The target is a peptidase inhibitor family I36 protein from an unclassified Streptomyces.

Target sequence: MRRSVLKARITRSAGVALAAGVIGMGVMTTPAQAAAGSCYRDSICVWSKENFKGRYGRVEAQARHCTSSRSVGARSINNNTRFMLNMYSKTNCKGRVFSLNWGTKMKDGFPFPVKSFKTM

Starting nanobody, numbered sequentially along the chain: EVQLVESGGGLVQPGGSLRLSCAASGFTSSNAYIAWFRQAPGKEREGVSGISTRSGNTYYADSVKGRFTISSDNAKNTVYLQMNSLRPEDTAVYYCARANGSIFFPDDEEDFDYWGKGTLVTVSS

Predicted starting complex, target first:
Amino acid sequence: MRRSVLKARITRSAGVALAAGVIGMGVMTTPAQAAAGSCYRDSICVWSKENFKGRYGRVEAQARHCTSSRSVGARSINNNTRFMLNMYSKTNCKGRVFSLNWGTKMKDGFPFPVKSFKTM
Amino acid sequence: EVQLVESGGGLVQPGGSLRLSCAASGFTSSNAYIAWFRQAPGKEREGVSGISTRSGNTYYADSVKGRFTISSDNAKNTVYLQMNSLRPEDTAVYYCARANGSIFFPDDEEDFDYWGKGTLVTVSS
């Protein structure tokens, strides 16, 4: 008995050519285009956990404006702006600082939770 | 004196609609983040939706996506929450909250400085 024979009869239900029923229900391929850490243009997107997980926020770029989180801060960030982003360990753009270049994102490896940032 | 006043709450049947308003007064800048939070009896207060009055960027909790729409009329200093396809689990006191400027997380109530008194929404047969 050949397996190809089976295929020949499948079409009946969904078409009779292997039905197909609904085998390729692996149509779950549909999620393949979801991009982790995607961020609307001219925005800074923040996540409370690494790898673009947890709480989510989107902050539209405003030159030299400090934005803060009083609680958990961010542990992953997408700087989808045309500005360098200075990121701070404390609120109100105080404490230790490191920078993220324009058009880049960082999924982990922060030296501290980011409690505030300012576009430069 | 700064003030946020919610209105538009009431009793509605499941599947019905309501429109909430949050009118702001006394603030010197329209650059703000306005959010709706809700608290059902016996539950913690949770974020529902938010909007930046500067950029128009919006946020929706997963439980309300596709049913609720937030909008802002900056000329009137008023934010609206259109609630469609209401369900009994939407029953809560709805609060309007304001942060000056911008925030990281619109569902984090600790980042909001000003709060309205709330308006009751009841969804019941």

All structures and binding effects here are computed predictions, and experiments might show something different.

## Step 1: R54→G and D108→R

In the binder's CDR2, R54 rests against target Q62. In CDR3, D108 forms a salt bridge with target R55 and hydrogen-bonds to target S71. Can R54→G with D108→R be regarded as beneficial?

No, the pair is predicted to be highly detrimental, and no reliable pose emerges. An arginine facing target R55 may be repelled, but either mutation could be responsible. The starting design remains the parent, the one we mutate next.

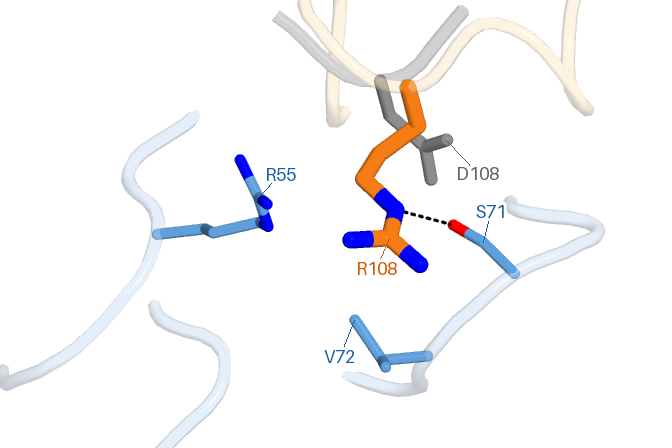
D108→R, with the old side chain gray, the new one orange, and target R55, S71 and V72 blue. Throughout, dashed lines are the polar contacts of just the one model drawn; the text follows the consensus of the predictions, so the two can differ.

## Step 2: P106→N

The binder's P106, in CDR3, only grazes target Y56 and G57. Can you tell me whether P106→N improves or worsens binding?

It worsens predicted binding sharply. Asparagine brushes target G57 and R58, while binder S102 loses its hydrogen bond to target T67 and binder F104 loses touch with target V114. Proline's rigidity probably helps position its neighbors.

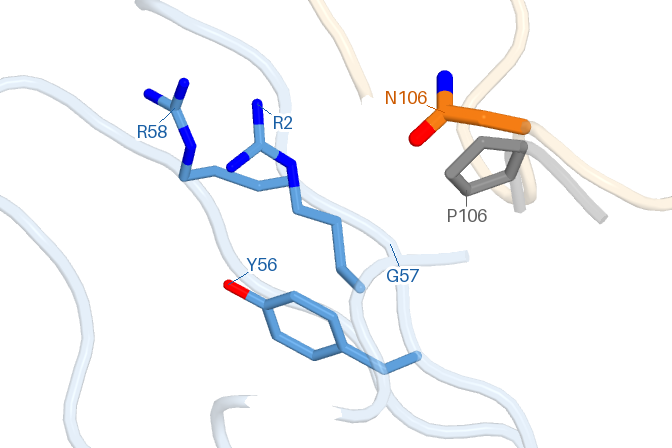
P106→N beside target Y56, G57 and R58.

## Step 3: F104→V and D107→Q

In CDR3, F104 nestles among target V46, T67, S68, S69, A74, V114, S116 and F117, while binder D107 just reaches target R55. What verdict describes the consequence of F104→V with D107→Q?

Decline, and a steep one, in the prediction. The binder cannot be placed with confidence. Valine may be too small for the ring's pocket, though the mutations are not separated here.

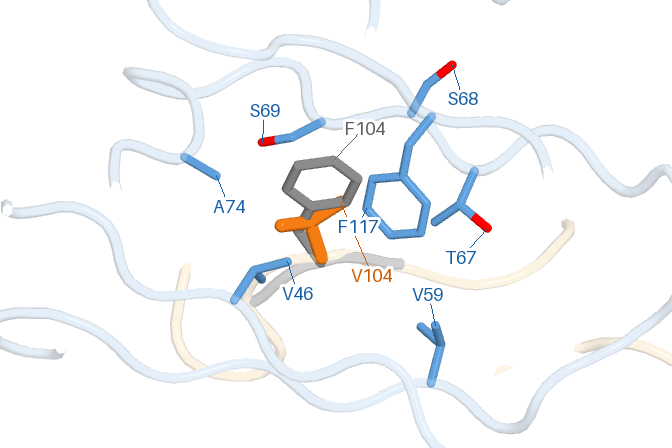
F104→V among target V46, T67, S68, S69, A74 and F117.

## Step 4: D108→E

Return to binder D108, which pairs with target R55 and S71. How would you describe the impact of D108→E, which keeps the charge and adds a methylene?

Strongly negative, most likely: the model finds no dependable pose. Charge alone seems insufficient, and the longer side chain may carry the carboxylate past its partners.

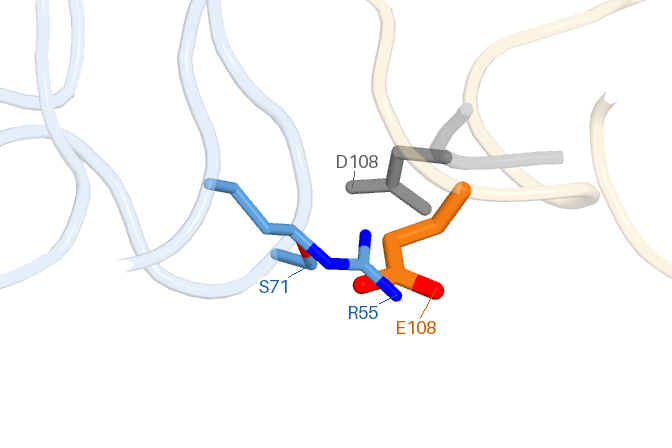
D108→E laid onto the parent's pose, with target R55 and S71.

## Step 5: D111→P

The binder's D111, in CDR3, hydrogen-bonds to the backbone of target R70. Would you estimate that D111→P improves, impairs or maintains binding?

It is expected to impair binding severely, leaving the pose uncertain. Proline's side chain cannot accept that hydrogen bond, and its ring may also distort the loop.

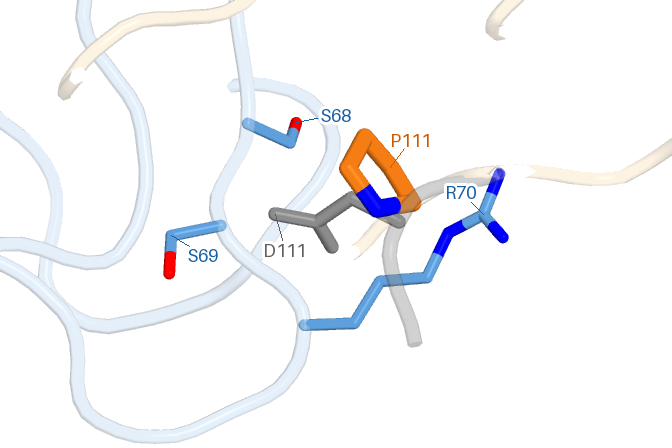
D111→P overlaid on the parent's pose, near target S68, S69 and R70.

## Step 6: N57→S and D108→I

In CDR2, N57 lies against target R58 and hydrogen-bonds to it, while binder D108 holds target R55 and S71. Can N57→S with D108→I be regarded as beneficial?

Yes, it is predicted to be beneficial, and both mutations enter the new parent. Serine keeps a hydrogen bond to target R58. Isoleucine gives up the polar bonds and packs against target R55 and V72, while binder F105 loses contact with target G73. Covering the valine and the arginine's hydrocarbon stem may be worth more than a salt bridge, although neither mutation can be credited alone.

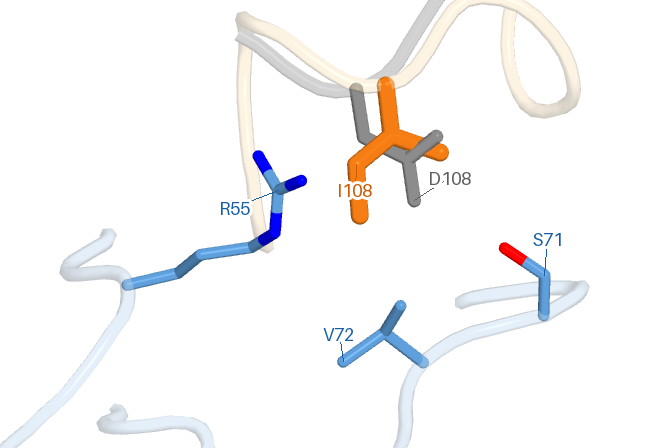
D108→I beside target R55, S71 and V72.

## Step 7: F104→V and F105→L

Binder F104 fills its pocket, which now includes target K115. Its CDR3 neighbor F105 lies against target V46, W47, S48, R55, Y56 and V72. Does F104→V with F105→L improve or worsen binding?

It worsens modelled binding greatly, and no trustworthy pose remains. Both replacements are hydrophobic, so the size or flatness of at least one ring probably matters.

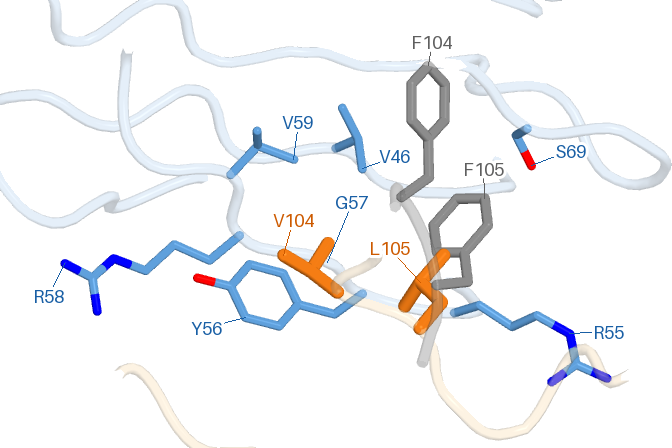
F104→V and F105→L laid onto the parent's pose, with target V46, R55, Y56 and S69.

## Step 8: F104→G

Now F104→G alone removes the binder's ring from between target V46, S69 and F117. What is the consequence?

Decline, predicted to be large, with no convincing pose. Glycine would leave the pocket empty and may loosen CDR3 as well.

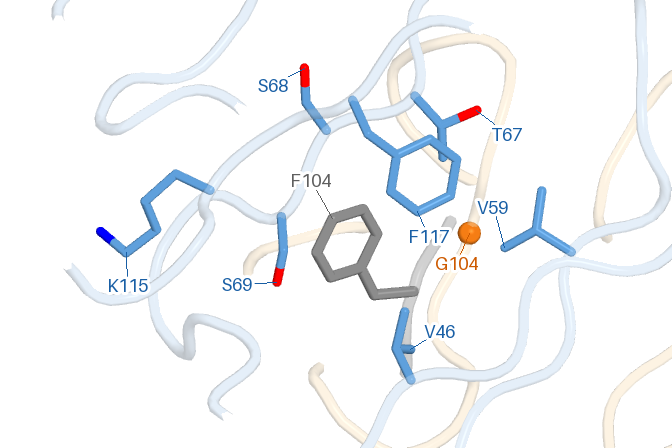
F104→G superimposed on the parent's pose, among target V46, T67, S69, K115 and F117.

## Step 9: E110→T

The binder's E110, in CDR3, hydrogen-bonds to target R70 through its own backbone. How would you describe the impact of E110→T?

Very negative, the prediction suggests. Threonine only skims target R70 and S71, and new hydrogen bonds from binder R54 to target Q62 and binder S102 to target H65 do not compensate. A branched side chain may turn the backbone away from its bonding position.

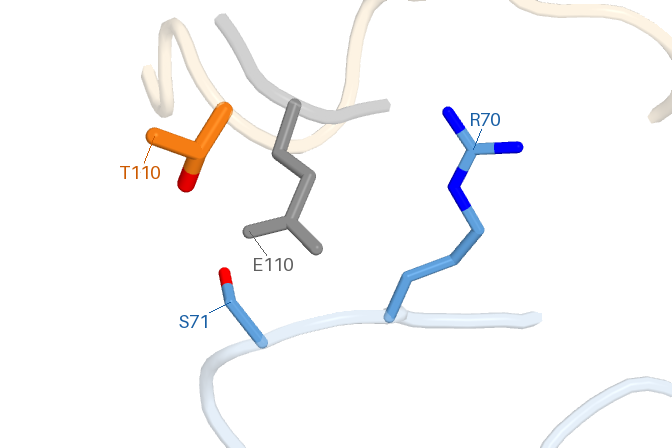
E110→T next to target R70 and S71.

## Step 10: D107→Y and F112→R

In this parent's CDR3, D107 forms a salt bridge with target R55, and F112 makes glancing contact with target R70. Would you expect D107→Y with F112→R to improve, impair or maintain binding?

The pair is expected to impair it badly, and the pose is unresolved. Removing an acid and adding a base probably suits this arginine-bearing surface poorly, though we cannot apportion the damage.

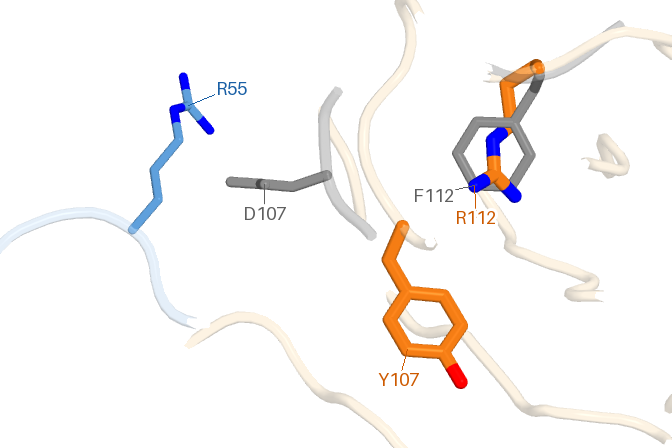
D107→Y and F112→R laid onto the parent's pose, with target R55.

## Step 11: F104→L

Binder F104 spans its pocket from target T67 to V46 and V114. Can F104→L, which keeps a sizeable hydrophobic group, be regarded as beneficial?

No, it is computed to be very detrimental. Leucine retains target T67, S68, S69 and F117 and adds a backbone hydrogen bond with S68, but loses V46, A74 and V114 through S116. Binder S55 also loses its hydrogen bond to target E60. Leucine apparently cannot fill the space as the ring does.

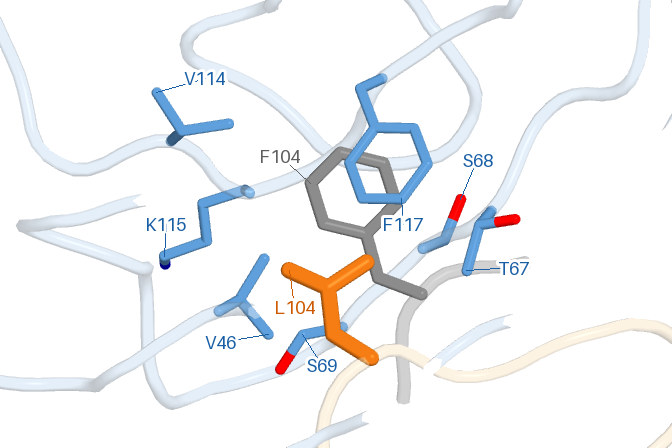
F104→L among target V46, T67, S68, S69, V114 and F117.

## Step 12: I108→L

The binder's I108 leans on target R55 and V72. Can you tell me whether I108→L improves or worsens binding?

Neither; it looks neutral in the model, and the parent keeps isoleucine. Leucine touches the same residues, suggesting that this patch accepts either branching pattern.

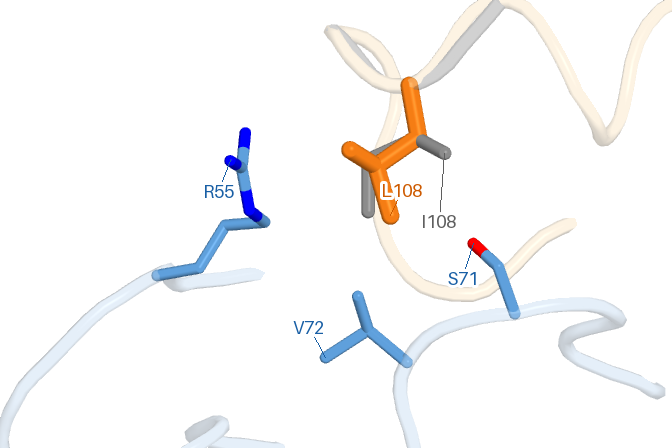
I108→L with the parent laid onto the new pose, near target R55, S71 and V72.

## Step 13: I103→V and I108→D

In CDR3, I103 lightly touches target V59, T67 and S68, while binder I108 covers target R55 and V72. Which word describes the consequence of I103→V with I108→D?

Decline, as predicted binding goes. Aspartate regains its bonds to target R55 and S71 but loses the packing on V72, and valine no longer reaches target S68. This fits a preference for hydrophobic packing at binder position 108, although I103→V may contribute.

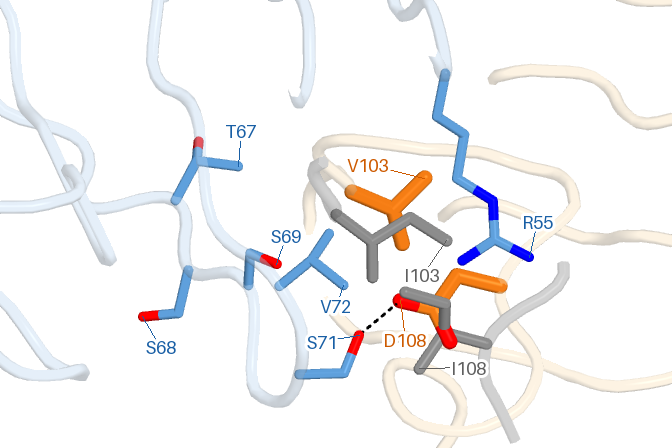
I108→D and I103→V with target R55, T67, S68, S71 and V72.

## Step 14: D113→G

Near the end of CDR3, D113 forms a salt bridge with target R70. How would you describe the impact of D113→G?

Heavily negative, most likely, by the model's account. Glycine makes no lasting target contact, binder S102 rearranges its hydrogen bonds, and binder F104 slips from target V114 and S116. The salt bridge may help seat the whole loop.

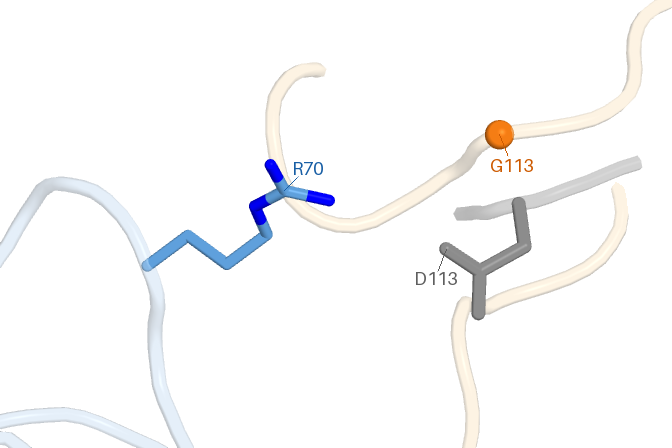
D113→G beside target R70.

## Step 15: R54→H

In the parent's CDR2, R54 hydrogen-bonds to the backbone of target E60 and rests on target Q62. Would you estimate that R54→H improves, impairs or maintains binding?

It likely impairs it, according to the prediction. Histidine hydrogen-bonds to target Q62 and binder S102 gains contacts, but binder S55 lets go of target E60 and binder S57 loses its bond to target R58. Arginine's reach may keep CDR2 in place.

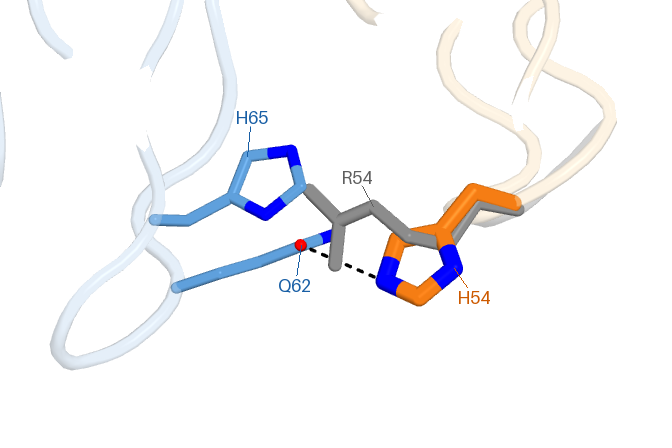
R54→H with the parent overlaid on the new pose, near target Q62 and H65.

## Step 16: F104→P

The ring of binder F104 touches target V46, A74, T67 through S69 and V114 through F117. Can F104→P be regarded as beneficial?

No, it is predicted to be detrimental. The binder shifts, and proline packs only on target T67 through S69, presumably leaving much of the pocket empty. Binder R54 and S102 gain hydrogen bonds to target Q62 and S68, respectively. The contacts do not explain why proline costs less than leucine.

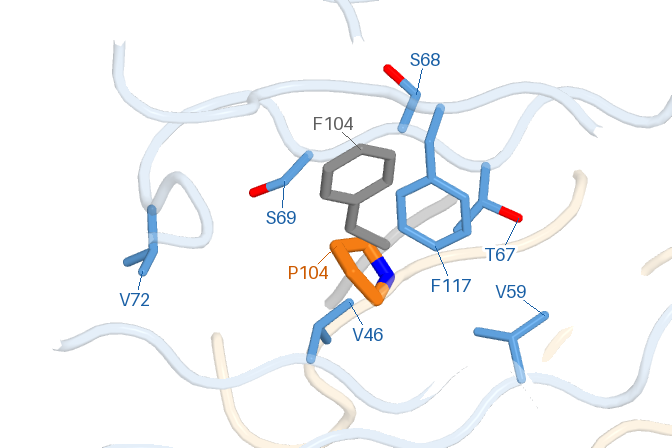
F104→P among target V46, T67, S68, S69 and F117.

## Step 17: R54→S

Binder R54 reaches target Q62 and the backbone of target E60. Does the much shorter side chain of R54→S improve or worsen binding?

It worsens computed binding. Serine scarcely meets target Q62, and the pose moves. As with histidine, binder S102 gains contacts while CDR2 loses hydrogen bonds to target E60 and R58, again suggesting that arginine steadies this loop.

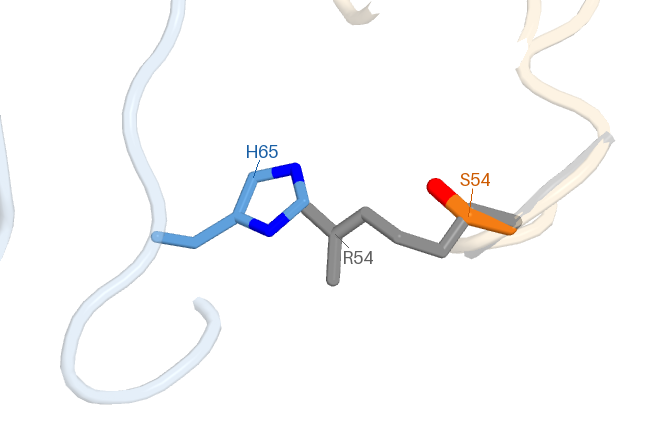
R54→S with the parent laid onto the new pose, near target H65.

## Step 18: S55→R

The binder's S55, in CDR2, sits against target E60 and hydrogen-bonds to it. What is the consequence of S55→R?

Improvement, the model predicts, and the mutation is kept. The new arginine packs against target E60 and hydrogen-bonds to it through its own backbone. Binder S52 now bonds to E60 too, and it is binder R54 that gains a salt bridge with E60, plus a bond to the backbone of target A61. Binder S57 loses its hydrogen bond to target R58. The benefit probably comes from CDR2 closing around the glutamate.

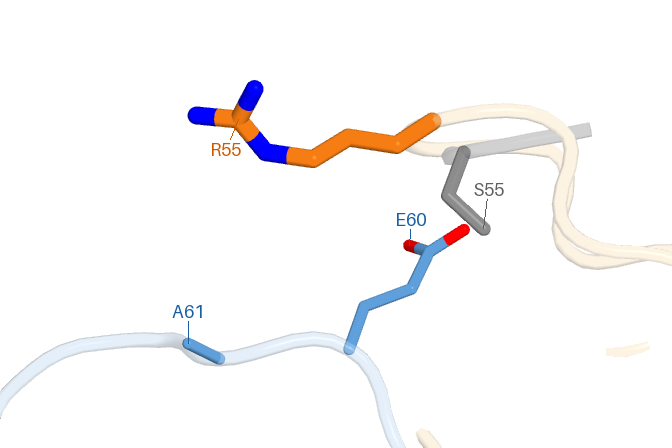
S55→R beside target E60 and A61.

## What the predictions favor

The best design carries N57→S, D108→I and S55→R. It is predicted to bind better than the start, with a confidently modelled interface.

Final sequence: EVQLVESGGGLVQPGGSLRLSCAASGFTSSNAYIAWFRQAPGKEREGVSGISTRRGSTYYADSVKGRFTISSDNAKNTVYLQMNSLRPEDTAVYYCARANGSIFFPDIEEDFDYWGKGTLVTVSS

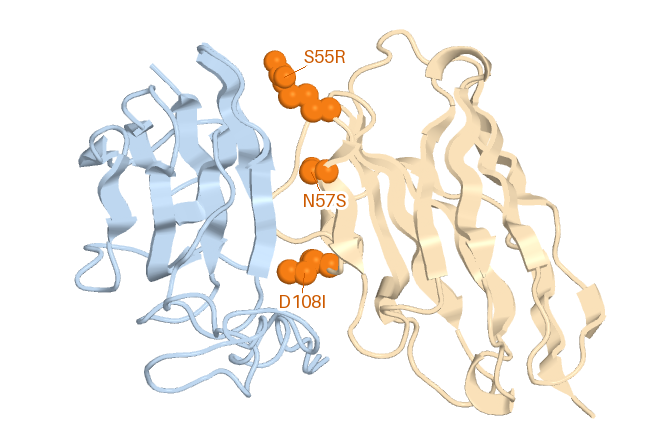
The whole final complex, with the target pale blue, the binder pale orange, and side chains that differ from the start as orange spheres.

The predictions favor an aromatic core in CDR3, with F104 in the pocket lined by target V46, A74 and F117, and F105 against target W47 and Y56. Binder position 108 does well with isoleucine or leucine against target R55 and V72. Around this core, they favor keeping P106 and the binder's acidic residues: D107 facing target R55, and E110, D111 and D113 holding target R70. The evidence for F105 and D107 comes only from contacts and paired mutations.

In CDR2, they favor arginines at 54 and 55, with small neighbors hydrogen-bonding to target E60. The binder changes to avoid are smaller, nonaromatic residues at 104, shorter ones at 54, glutamate at 108, and the loss of P106 or of the bonds to target R70.